Scientist: What is the starting design, and how does it sit on its target?

The target, a bacterial N-acetyltransferase: MSDETVRNNPAKGRFELEIDGSLALAEYVLSDGVMVFTHTESPPALQGRGAASRLIHGALLQARDQGLKVRATCSFVVAYLKRHPEFADIEG

The starting binder, a 91-residue minibinder: SSFDDDDDDVPEDDVYDAIFVFEQQKISDKTLKQLRKKAKEAKKTGDAEALEKFLKKNGMENLLKNYKNPRKFAKMLIKAYKIGMEVRRSQ

The predicted pose of the binder on its target:
């Protein structure tokens, strides 16, 4: 089975999720302990398969684990945070 | 919140995939309102032919890859519409 783990790529300022050779990504800017999600992208091959929500969920778990606060300017992540109050404690 | 969804088997991952497609393809508010109308018709009748044609015409055909149940698919799209429009109004 493919390795479907959400991974942080700090050098590129993004989280990544690879499924079947296709890559979904969530770009961020990190400053003063606040991670701001600015863009999400999922290639057509991953659309309709839940990749975007899996990616953001994994990214938020990692941000929490690092003691970061999160914000979002892209509407997908704004929508995700609004519907997932379990992450309300890390919104800053 | 008055988010109305008594049919609780709509997979959230699919809802967020749809929201993502709406935004990546820059689907207008007008087109989303038309989508909602066609999805409501498909939910009521169980016949998604018009909805499928609408999605293909408007660059949302990737949402059709894995759906199997027309009524459940329509419910998913209605939920995605509600969430997506709520976010747009708040921005």

Colleague: Its second helix lies along the site, with Tyr16 and Phe20 against the target's Phe76 and Asp17 hydrogen bonding to the backbone of the target's Gly48 to Gly50. The fifth helix meets the target's Pro44, and the sixth its Val78, Ala79 and Arg83. All structures and outcomes here come from computation, not from experiment.

Scientist: Would proline in place of the binder's Asp13 hurt its grip?

Colleague: No, predicted binding holds about steady. Proline still rests on the target's Gly50 but gives up a hydrogen bond to Ser53, which therefore seems dispensable. The starting design remains the incumbent, our best so far.

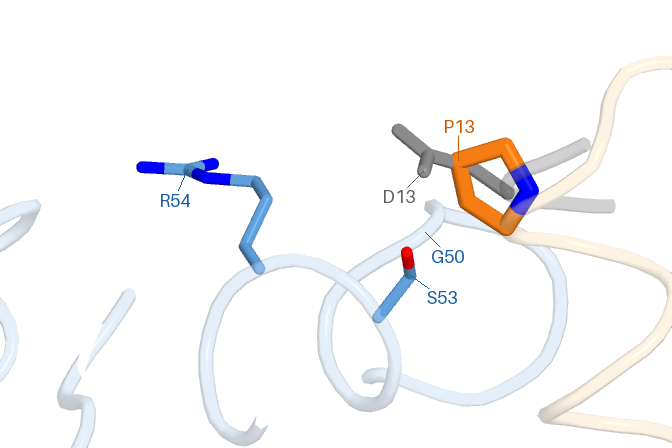
Proline in place of Asp13 near the target's Gly50 and Ser53, with the old side chain gray, the new one orange and target residues blue. Here and below, any dashes link polar atoms that lie close in one sampled model; the text counts only contacts that most of the models share.

Scientist: With threonine in place of Phe20 and phenylalanine in place of Ile83, would it hold more firmly?

Colleague: No, less firmly, by prediction. The old side chains lie against the target's Thr40 to Ser42, Phe76 and Arg83. The variant has no reliable modelled placement, so neither replacement can be singled out.

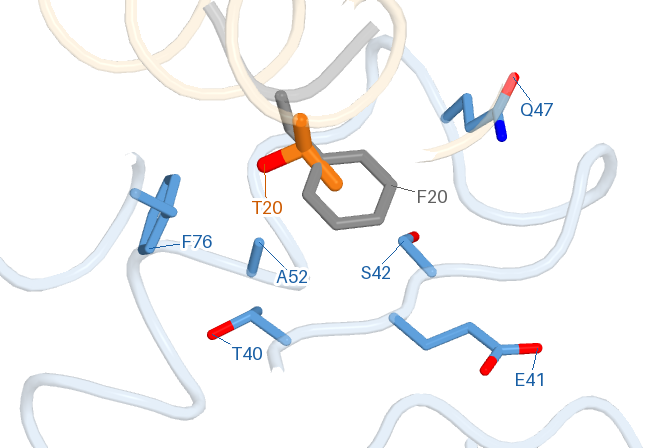
Threonine in place of Phe20, with the target's Thr40 to Ser42 and Phe76.

Scientist: Does alanine in place of Phe20 make a stronger or weaker binder?

Colleague: Stronger, in the model, and it becomes the incumbent. Alanine keeps only the contact with the target's Phe76, while the binder's Ile19 now reaches Phe76 and its Gln24 reaches the target's Glu41. Removing the ring may let the helix settle better.

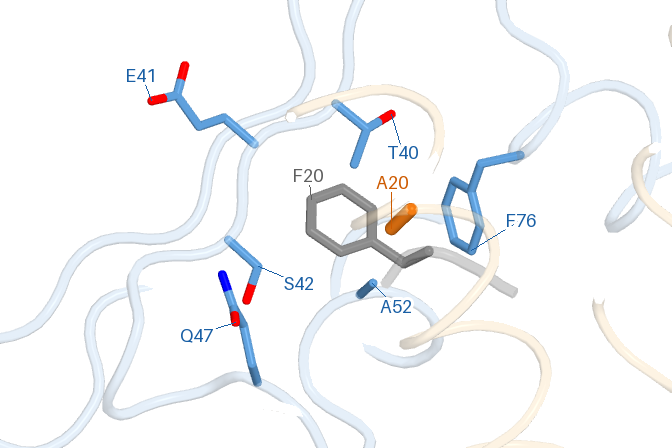
Alanine in place of Phe20, with the target's Thr40 to Ser42 and Phe76.

Scientist: How does aspartate in place of Glu23, with alanine in place of Val87, fare against the incumbent?

Colleague: Far better, the predictions say, and both carry forward. Aspartate keeps glutamate's hydrogen bonds to the target's Ser75 and adds one to the backbone of Phe76, plausibly because a short carboxylate suits the exposed amides at the start of that helix. Alanine retains valine's contacts with the target's Ser75, Val78 and Ala79. The credit cannot be divided.

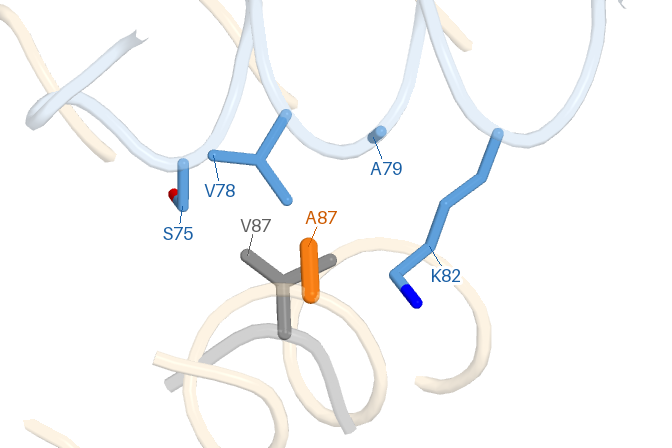
Alanine in place of Val87, with the target's Ser75, Val78 and Ala79.

Scientist: Would tyrosine in place of Asp23 weaken binding?

Colleague: No, it is expected to stay comparable. Tyrosine leaves the target's Ser75 and Phe76, hydrogen bonds to His39 and the Thr38 backbone, and lies against His39, Thr40 and Cys74. The new contacts apparently compensate, but aspartate stays.

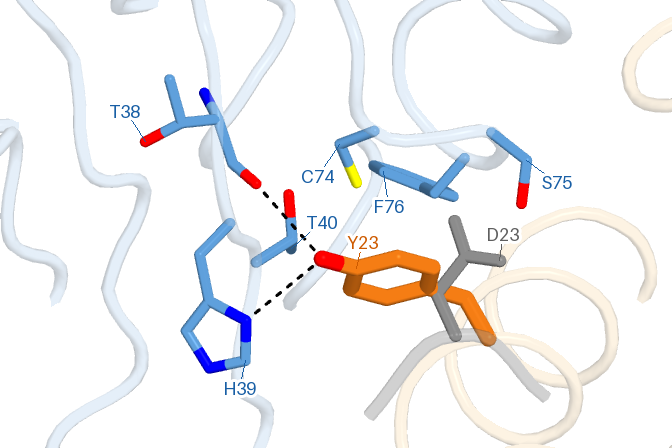
Tyrosine in place of Asp23, with the target's Thr38, His39, Ser75 and Phe76.

Scientist: Would asparagine in place of Asp23 hold on more firmly?

Colleague: No, far less firmly in the prediction. It only grazes the target, losing the hydrogen bonds to Ser75 and Phe76. A neutral amide probably suits those backbone donors less well, and it lacks tyrosine's reach to make up the loss elsewhere.

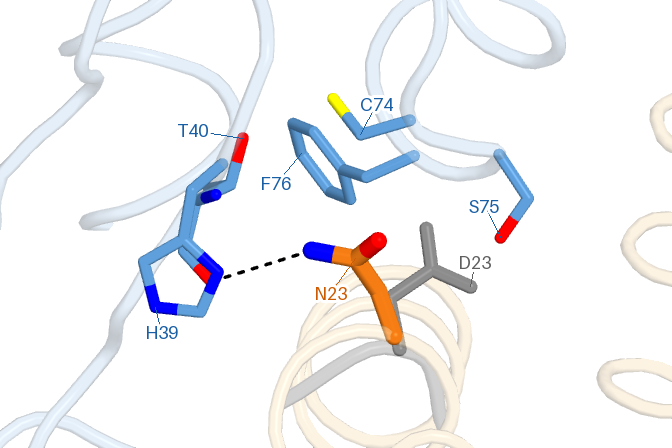
Asparagine in place of Asp23, with the target's Cys74, Ser75 and Phe76.

Scientist: And leucine in place of Asn62, stronger or weaker?

Colleague: Weaker, as computed. Leucine keeps the target's Pro44 but loses Gln47, and the binder's Asp17 stops packing on the target's Gly48 and Gly50. A polar side chain may be the better neighbor for that glutamine.

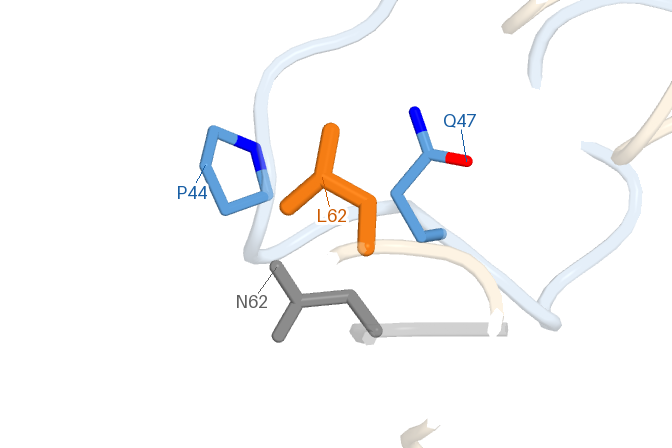
Leucine in place of Asn62, with the target's Pro44 and Gln47.

Scientist: How does tyrosine in place of Phe3, with threonine in place of Asp23, compare?

Colleague: It is predicted to fare worse. Position 3 makes no lasting contact either way. Threonine touches the target's Cys74 and bonds to Ser75 and the Phe76 backbone, but misses the Ser75 backbone. That makes it the likelier cause, though it is not isolated.

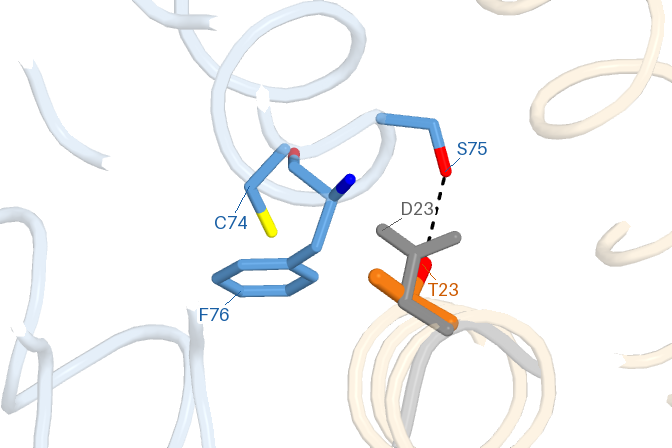
Threonine in place of Asp23, with the target's Cys74, Ser75 and Phe76.

Scientist: Would arginine in place of Gln24, with lysine in place of Gln91, hurt the grip?

Colleague: Yes, predicted binding drops sharply. In the incumbent, Gln24 hydrogen bonds to the target's Glu41 and Ser42 backbone, and Gln91 to its Thr73 backbone. With both made longer and positive, the model finds no trustworthy arrangement, so the blame stays unassigned.

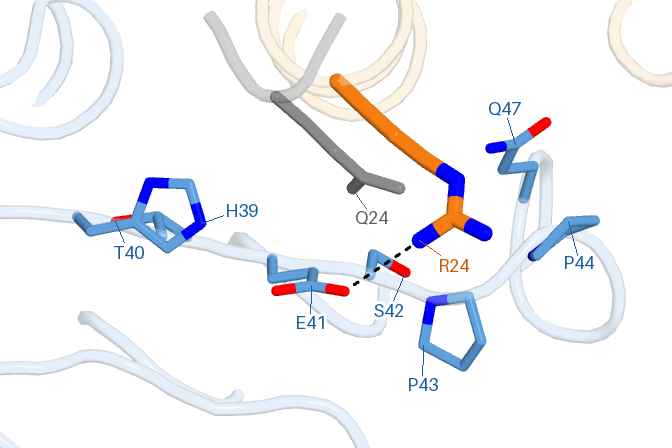
Arginine in place of Gln24, with the target's Glu41 and Ser42.

Scientist: With tryptophan in place of Phe3 and threonine in place of Tyr16, would it bind more firmly?

Colleague: No, the expected hold is looser. Position 3 still has no stable contact. Threonine keeps the target's Phe76 and Tyr80 and adds Ser53, but loses Ala79, Arg83 and His84. It may be too small for this patch, though the paired replacement leaves doubt.

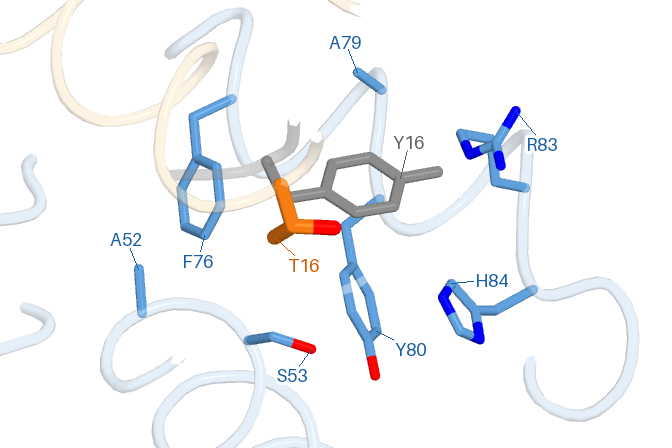
Threonine in place of Tyr16, with the target's Phe76, Tyr80, Arg83 and His84.

Scientist: Is it stronger or weaker with glutamate in place of Asp23 and phenylalanine in place of Ala87?

Colleague: Much weaker, by prediction. Glutamate still bonds to the target's Ser75 but loses the backbone bonds there and at Phe76. Phenylalanine trades the target's Ser75 for Lys82, and the binder's Gln91 lets go of the target's Thr73. Extra bulk at either position could be responsible.

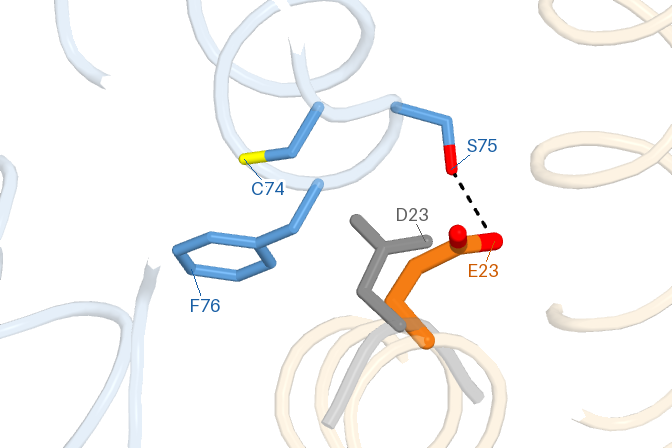
Glutamate in place of Asp23, with the target's Ser75 and Phe76.

Scientist: How does valine in place of the binder's own Glu41 fare?

Colleague: About equally, in the model. Neither side chain, on the third helix, keeps contact with the target, and the incumbent stands.

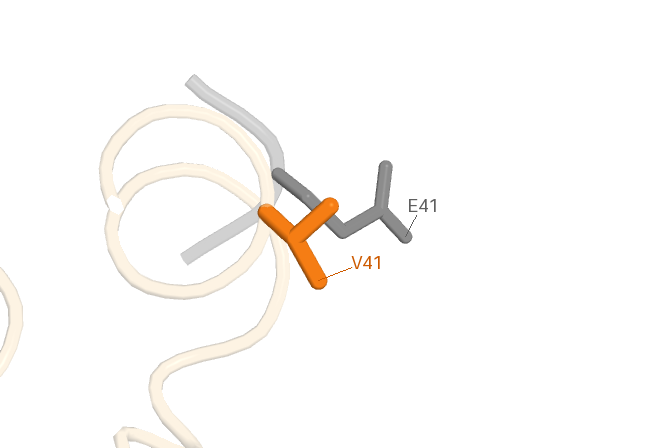
Valine in place of the binder's Glu41, with no target residue close enough to draw.

Scientist: Would alanine in place of Ser90 cost any grip?

Colleague: No, computed binding changes little. Serine merely brushes the target's Val78 and Lys82, so there seems little to lose when alanine drops those contacts. Serine stays.

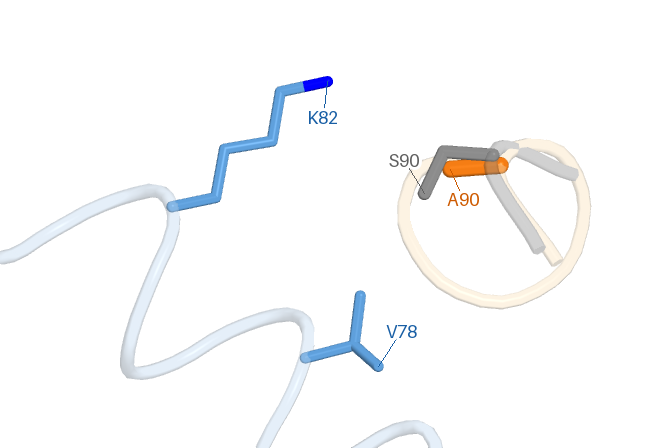
Alanine in place of Ser90, with the target's Val78 and Lys82.

Scientist: Would phenylalanine in place of Tyr16 hold on more firmly?

Colleague: Yes, more firmly as modelled, giving a new incumbent. Both rings meet the target's Phe76, Ala79, Tyr80, Arg83 and His84, so the contacts do not explain the gain. Perhaps the hydroxyl is costly to bury there.

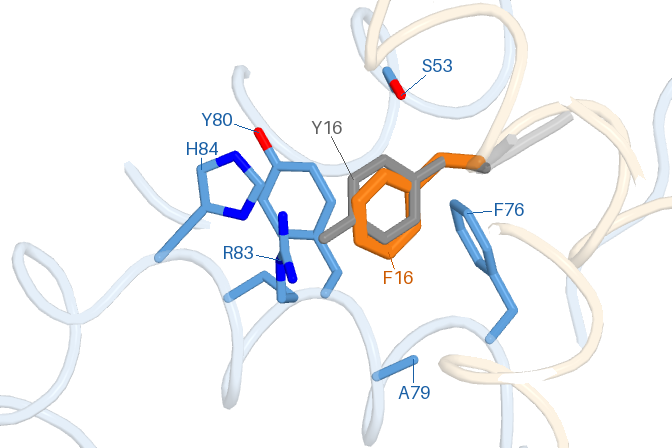
Phenylalanine in place of Tyr16, with the target's Phe76, Ala79, Tyr80, Arg83 and His84.

Scientist: What about methionine in place of Ile83 with leucine in place of Gly84, stronger or weaker?

Colleague: Stronger, the predictions say, and both are kept. Methionine lies on the target's Arg83 as isoleucine does, while leucine reaches its Ser75 where glycine has no steady contact. The binder's Gln91 gains a hydrogen bond to Ser75 as Asp23 loses one. Leucine may fill a gap and steady the helix, but this round cannot separate the two.

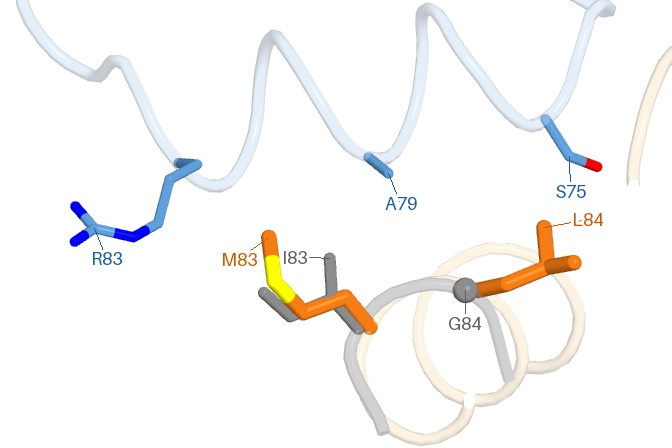
Methionine in place of Ile83 and leucine in place of Gly84, with the target's Ser75 and Arg83.

Scientist: How does leucine in place of Val21 compare with the incumbent?

Colleague: It is predicted to do about as well. Both rest against the target's Gln47, and the extra carbon brings no evident benefit, so valine stays.

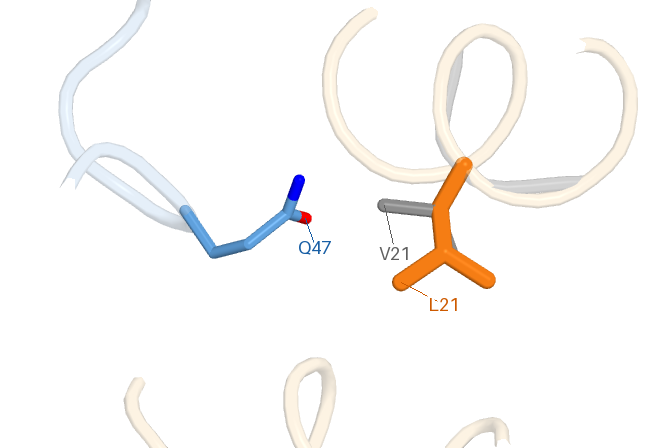
Leucine in place of Val21, with the target's Gln47.

Scientist: Would methionine in place of Phe16 weaken binding?

Colleague: Yes, in the model. It keeps the target's Phe76, Ala79 and Tyr80 but loses Arg83, and the binder's Asp13 and Asp17 no longer pack on the target's Gly50. A flexible chain probably covers this patch less well than a flat ring.

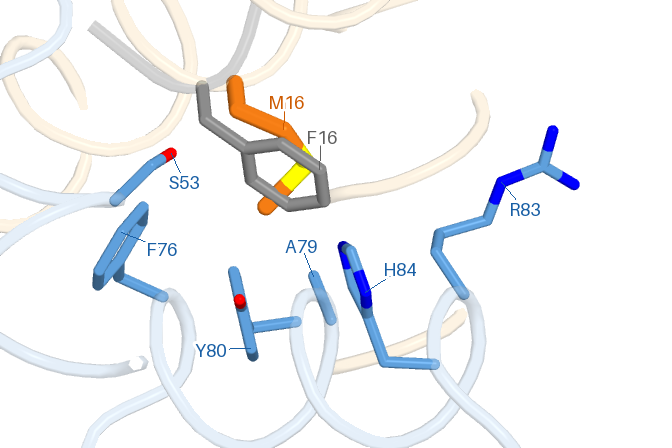
Methionine in place of Phe16, with the target's Phe76, Ala79, Tyr80 and Arg83.

Scientist: Which design comes out best overall?

Colleague: The one carrying Phe16, Ala20, Asp23, Met83, Leu84 and Ala87. It is predicted to bind far better than the start, with a confidently modelled interface.

Its sequence: SSFDDDDDDVPEDDVFDAIAVFDQQKISDKTLKQLRKKAKEAKKTGDAEALEKFLKKNGMENLLKNYKNPRKFAKMLIKAYKMLMEARRSQ

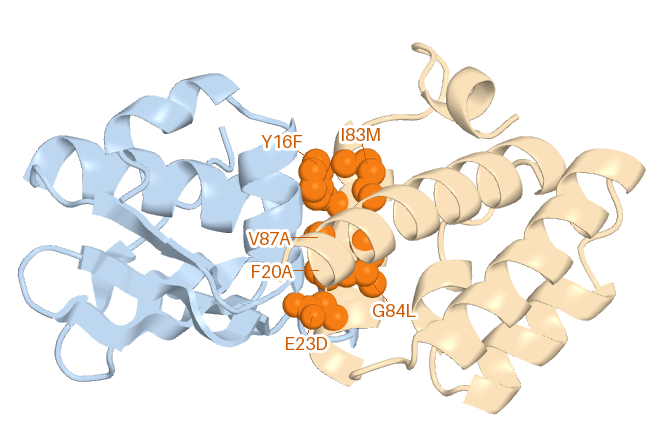
The final complex, with the target pale blue, the binder pale orange and side chains that differ from the start as orange spheres.

Scientist: So what does this target want from a binder?

Colleague: The predictions favor phenylalanine at binder position 16 and a small alanine at 20, both against the target's Phe76, and aspartate at 23 facing the backbone of the target's Ser75 and Phe76. Tyrosine is a comparable alternative at 23. On the sixth helix they favor methionine at 83 together with leucine at 84, and alanine at 87, though each arrives in a pair. The binder's Asp17, Gln24 and Gln91 supply hydrogen bonds to the target's backbone, and its Asn62 sits against the target's Pro44 and Gln47.

They argue against methionine at 16, asparagine at 23 and leucine at 62. On evidence from paired replacements only, they also discourage threonine at 16, 20 or 23, glutamate at 23, phenylalanine at 83 or 87, and positive charges at 24 and 91.